The target is a peptidase propeptide and YPEB domain-containing protein from Alphaproteobacteria.

Target sequence: MLKPILCAAALAWAVTPALAADEQDMASAEETAKVAEAIARIGCKPDPQAGVEKERDDLYEVDDAQCEIGQYDIKLNADFVITSMTLD

Starting nanobody sequence: QVQLVESGGGVVQPGRSLRLSCAASGFTISDYLLGWYRQAPGKQRELVASIIVIVGITNYADSVKGRFTISRDNSKNTMYLQMNSLKPEDTAVYYCAKMEVVGGEWYKYWGQGTQVTVSS

All structures and binding effects described here are computed predictions, not measurements.

What does changing the binder's isoleucine 54 to phenylalanine do to its predicted affinity? It lowers it, so the starting design remains the template, the best design so far and the basis for the next candidate. Either side chain at this CDR2 position rests against target Ile82, which suggests that the aromatic ring adds bulk without finding a new partner.

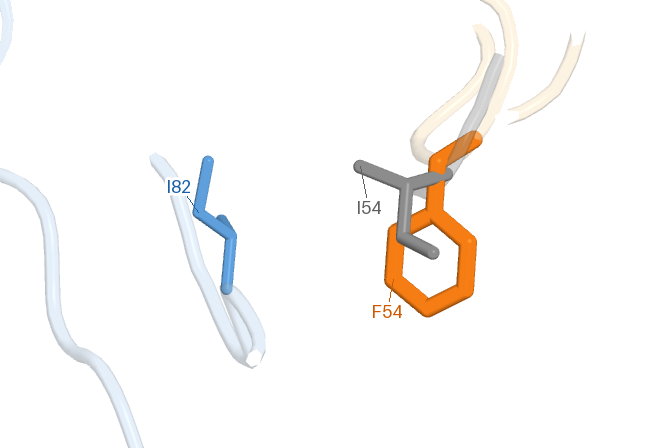
Isoleucine 54 to phenylalanine beside target Ile82, with the old side chain gray, the new one orange and target residues blue. Throughout, dashed lines are the polar contacts of just the one model drawn; the text counts only contacts that most of the models share.

Does aspartate 31 to glycine, in CDR1, do anything to predicted binding? Not really, and the template stays. Both residues only graze target Arg41 and Ile42, so there is probably little to lose. Nearby, binder Leu33 gains a backbone hydrogen bond with target Arg41 and loses contact with target Ile69.

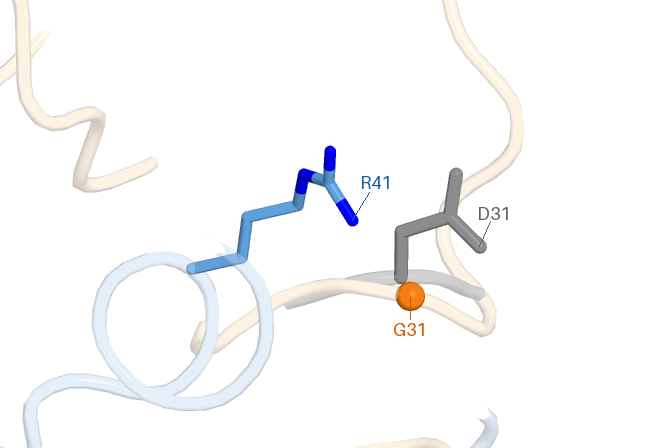
Aspartate 31 to glycine, shown with target Arg41.

Is the candidate changing methionine 99 to leucine predicted to bind more strongly? No, it appears comparable and is not kept. In CDR3, leucine settles against target Gly43 and Glu68, which methionine only brushes. Binder Leu33 again trades its contact with target Ile69 for a backbone bond to target Arg41, with no evident net benefit.

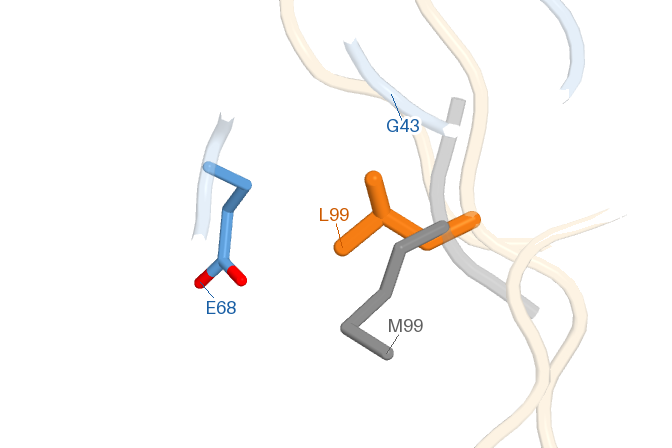
Methionine 99 to leucine, shown with target Gly43 and Glu68.

Does isoleucine 54 to valine sacrifice predicted binding strength? No, strength is preserved, though the template is not replaced. Valine is a carbon smaller but still reaches target Ile82. Given the phenylalanine result, this position seems to prefer a compact, branched side chain.

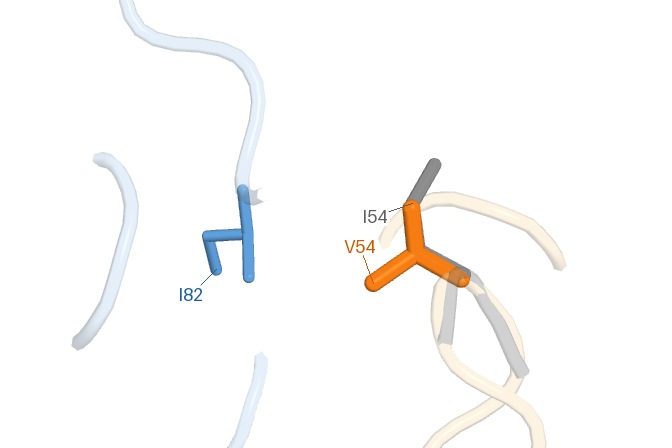
Isoleucine 54 to valine beside target Ile82.

What does valine 55 to proline do to the modelled affinity? It lowers it, and the edit is dropped. This CDR2 valine lies against target Ile82 and Thr83, where a loop enters a strand. The candidate cannot be placed reliably on the target, perhaps because proline restricts the backbone and distorts CDR2.

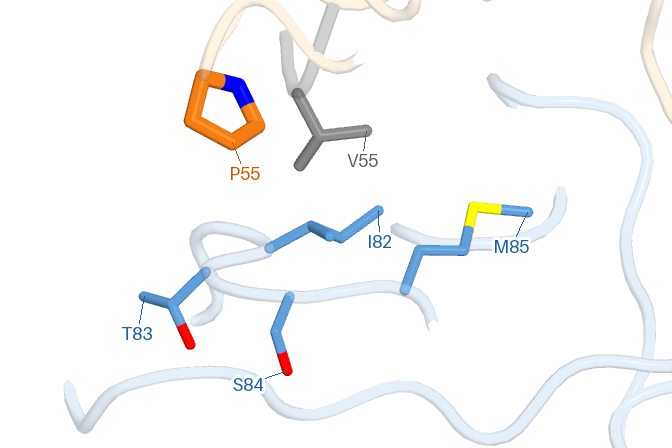
Valine 55 to proline, shown with target Ile82, Thr83, Ser84 and Met85.

Do aspartate 31 to proline and valine 55 to tyrosine together do anything to predicted binding? Yes, they weaken it, and neither is kept. Binder position 31 stays peripheral, while Tyr55 hydrogen-bonds to the backbone of target Ile82 but lacks valine's contact with target Thr83. Binder Tyr37 also gains a hydrogen bond to target Glu68. Extra hydrogen bonds thus guarantee nothing, although neither edit can be blamed alone.

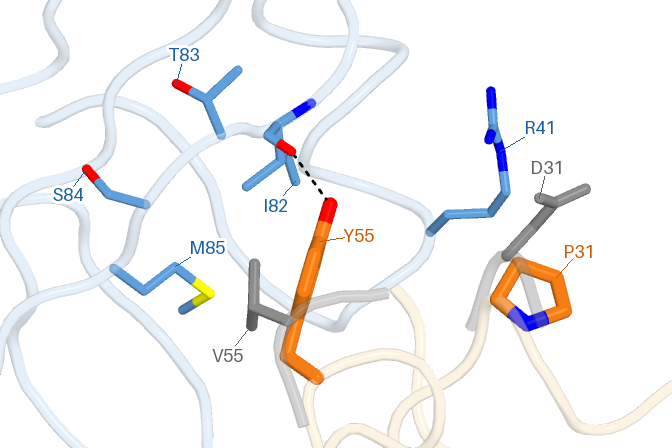
Valine 55 to tyrosine and aspartate 31 to proline, shown with target Arg41 and Ile82 through Met85.

Is the candidate changing isoleucine 52 to serine predicted to bind more strongly? No, it appears to bind far more weakly and is set aside. This CDR2 isoleucine meets a hydrophobic cluster of target Ile42, Ile69 and Met85. With serine, no dependable binding arrangement emerges, plausibly because a small polar group covers that surface poorly.

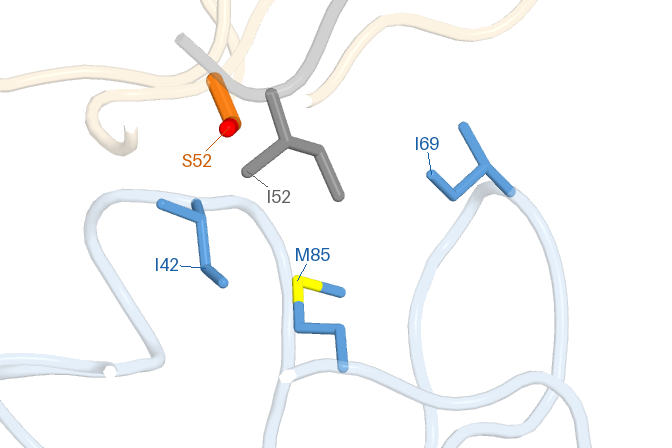
Isoleucine 52 to serine, shown with target Ile42, Ile69 and Met85.

Does leucine 33 to valine sacrifice computed binding strength? Yes, so leucine stays. It extends from CDR1 to target Ile42 and Ile69, within the same cluster. Valine may be too short to do so, but the candidate's placement is too uncertain to reveal its contacts.

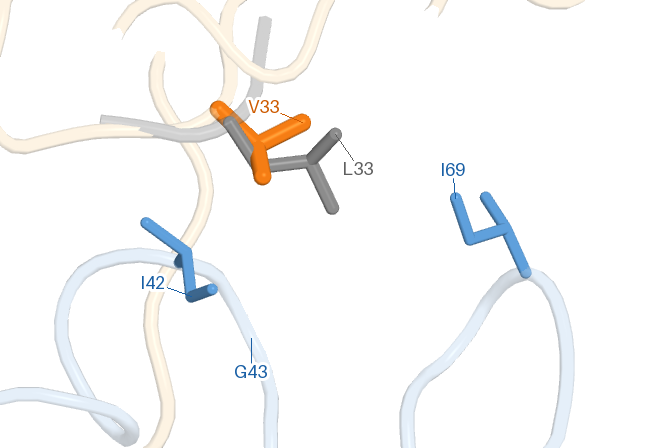
Leucine 33 to valine, shown with target Ile42, Gly43 and Ile69.

What does isoleucine 52 to valine do to the predicted affinity? It raises it, and this candidate becomes the template. Valine keeps the contacts with target Ile42 and Met85 while giving up Ile69, and binder Leu33 gains a backbone hydrogen bond with target Arg41. A slightly smaller, still hydrophobic side chain may let the loops seat better. The new bond alone is unlikely to explain the gain, since it also appears in neutral candidates.

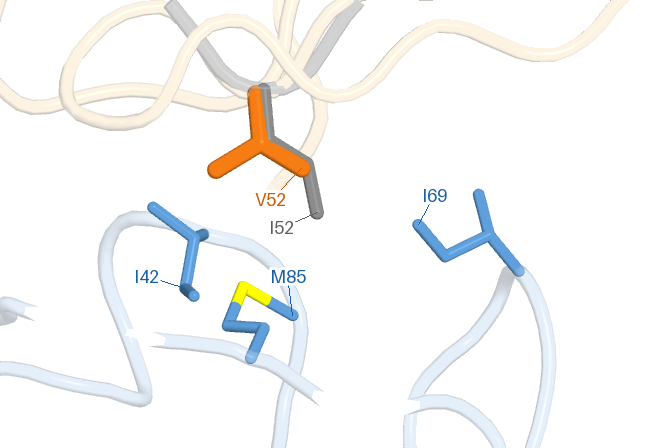
Isoleucine 52 to valine, shown with target Ile42, Ile69 and Met85.

Do valine 52 to phenylalanine and tryptophan 106 to glutamate do anything to modelled binding? Yes, they weaken it greatly, and both are discarded. In the template, Val52 touches target Ile42 and Met85, while Trp106 in CDR3 covers target Gly43, Lys45, Cys67 and Glu68. The candidate yields no trustworthy complex. Phenylalanine might crowd the cluster, or glutamate might repel target Glu68, but their effects cannot be separated.

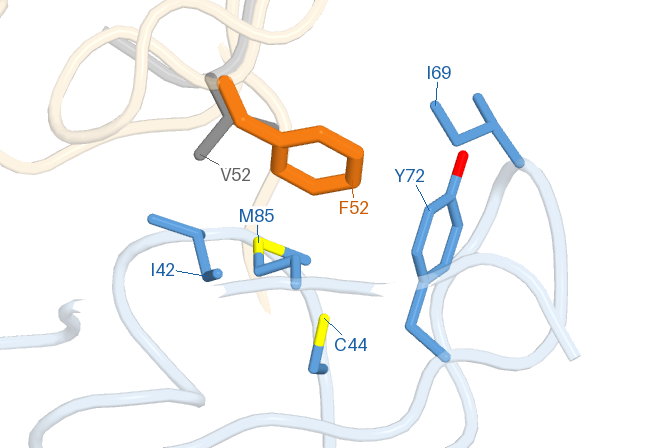
Valine 52 to phenylalanine, shown with target Ile42, Cys44, Ile69, Tyr72 and Met85.

Is the candidate changing tryptophan 106 to valine predicted to bind more strongly? No, it appears comparable, and the template stands. Tryptophan's broad contact and its hydrogen bond to the backbone of target Gly43 vanish, leaving valine skimming target Ala40. Binder Leu33, Glu100 and Val101 also lose interactions. New contacts, from binder Asn59 to target Ile69 and binder Met99 to target Arg41, may compensate.

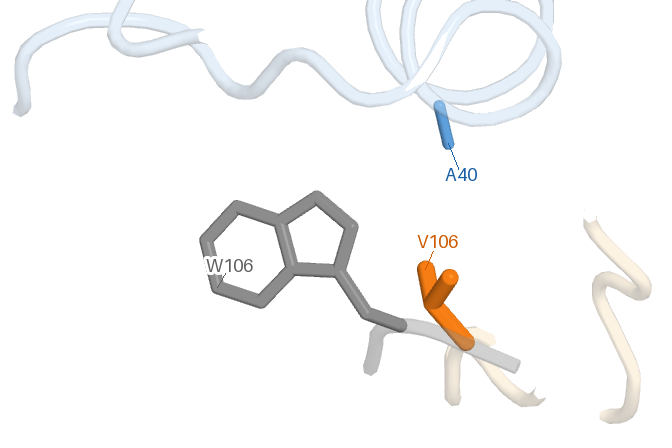
Tryptophan 106 to valine near target Ala40, with the old binder laid onto the new pose.

Does valine 55 to aspartate sacrifice predicted binding strength? Yes, a great deal, so valine is retained. In the current template it sits against target Ile82 and Met85, whereas the candidate finds no convincing fit. Burying a charge against those nonpolar side chains would probably be costly.

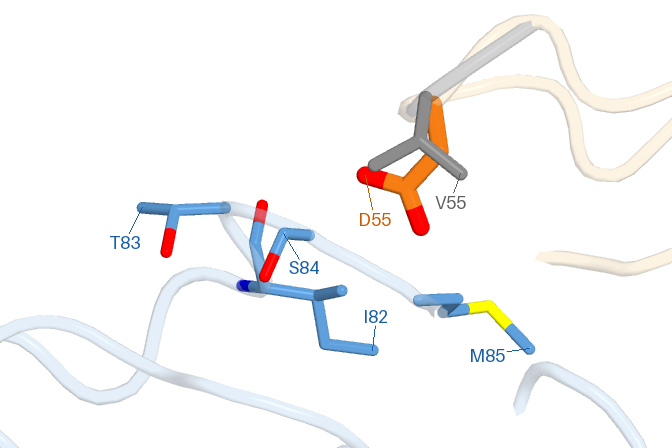
Valine 55 to aspartate near target Ile82 through Met85, with the candidate laid onto the template's pose.

What does tryptophan 106 to leucine do to the computed affinity? Nothing meaningful, and the template is unchanged. Leucine keeps only the contact with target Glu68. Binder Lys108 loses its salt bridge to that residue, and binder Leu33 and Val55 part from target Ile69 and Ile82, respectively. The contacts do not explain why these losses are tolerated.

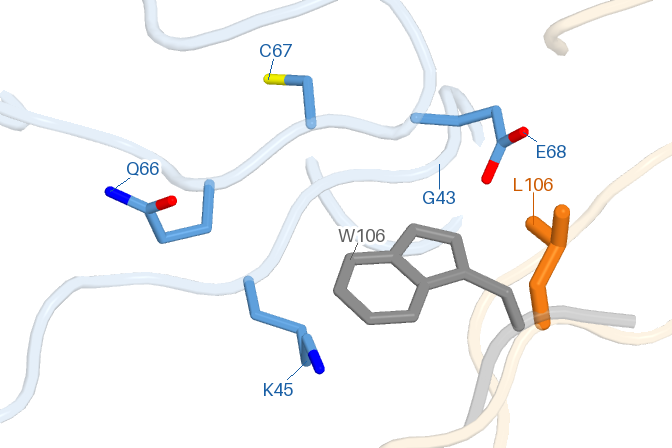
Tryptophan 106 to leucine, shown with target Gly43, Lys45, Gln66, Cys67 and Glu68.

Do aspartate 31 to tyrosine and glutamate 105 to aspartate do anything to predicted binding? Yes, they strengthen it, and both enter the template. Before and after, binder position 31 only grazes target Arg41 and Ile42, and position 105 in CDR3 scarcely reaches target Lys45. The contacts offer no explanation, and neither edit can take sole credit.

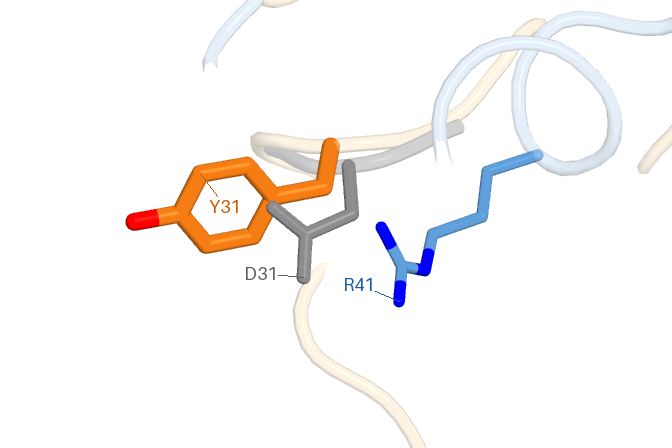
Aspartate 31 to tyrosine, shown with target Arg41.

Is the candidate changing isoleucine 57 to leucine predicted to bind more strongly? Yes, it appears to, and it becomes the template. Isoleucine at this CDR2 position contacts target Met85, while leucine reaches target Tyr72 as well. The two are equal in size, so leucine's different branching probably suits the surface formed by these strand residues.

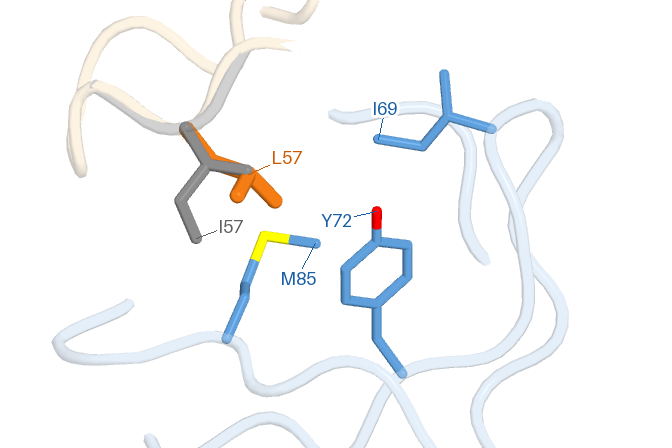
Isoleucine 57 to leucine, shown with target Ile69, Tyr72 and Met85.

Do tyrosine 31 to glycine and valine 101 to phenylalanine sacrifice modelled binding strength? Yes, heavily, and neither is adopted. Val101 in CDR3 forms a backbone hydrogen bond with target Ala40 and nestles against target Ala40, Gly43, Cys44 and Lys45. Phenylalanine retains only the packing with Ala40. Binder Leu33 and Val55 also lose contacts, though Leu57 and Met99 gain some. The ring may push the binder out of position, but removing Tyr31 could contribute too.

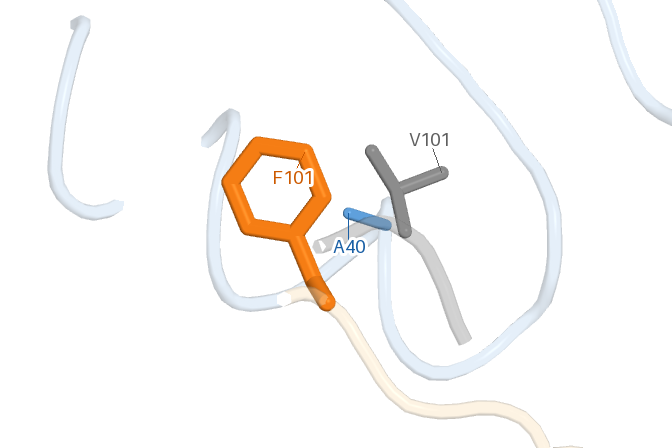
Valine 101 to phenylalanine near target Ala40, with the old binder laid onto the new pose.

The best design overall combines aspartate 31 to tyrosine, isoleucine 52 to valine, isoleucine 57 to leucine and glutamate 105 to aspartate. It has a confidently modelled interface and is predicted to bind far better than the starting nanobody.

Final sequence: QVQLVESGGGVVQPGRSLRLSCAASGFTISYYLLGWYRQAPGKQRELVASIVVIVGLTNYADSVKGRFTISRDNSKNTMYLQMNSLKPEDTAVYYCAKMEVVGGDWYKYWGQGTQVTVSS

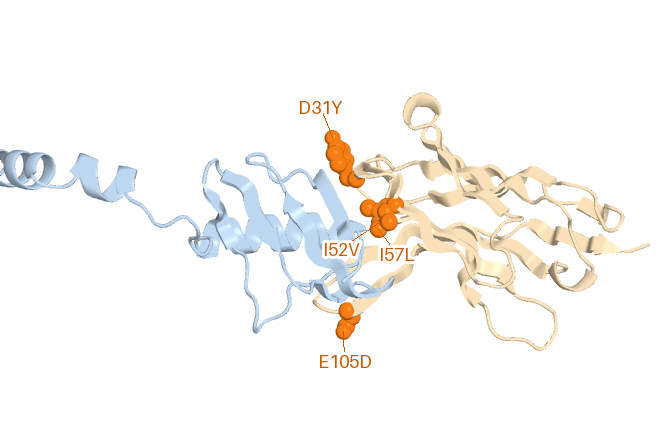
The final complex, with the target pale blue, the binder pale orange and side chains that differ from the start as orange spheres.

Against this target, the predictions favor closely fitted aliphatic side chains over its Ile42, Ile69, Tyr72, Ile82 and Met85. On the binder, that means leucine at 33 and 57, valine at 52 and 55, and isoleucine or valine at 54. Beside this patch, the best model has backbone hydrogen bonds from binder Leu33 and Val101 to target Arg41 and Ala40, and a compact valine seems suited to position 101. Binder Tyr31 and Asp105 are favored as a pair, while position 106 accepts valine or leucine despite tryptophan's extensive contacts.

The predictions disfavor serine at binder position 52, aspartate or proline at 55, a shorter side chain at 33 and phenylalanine at 54. Aromatic rings at 52, 55 and 101 also look risky, although each appears only alongside another edit.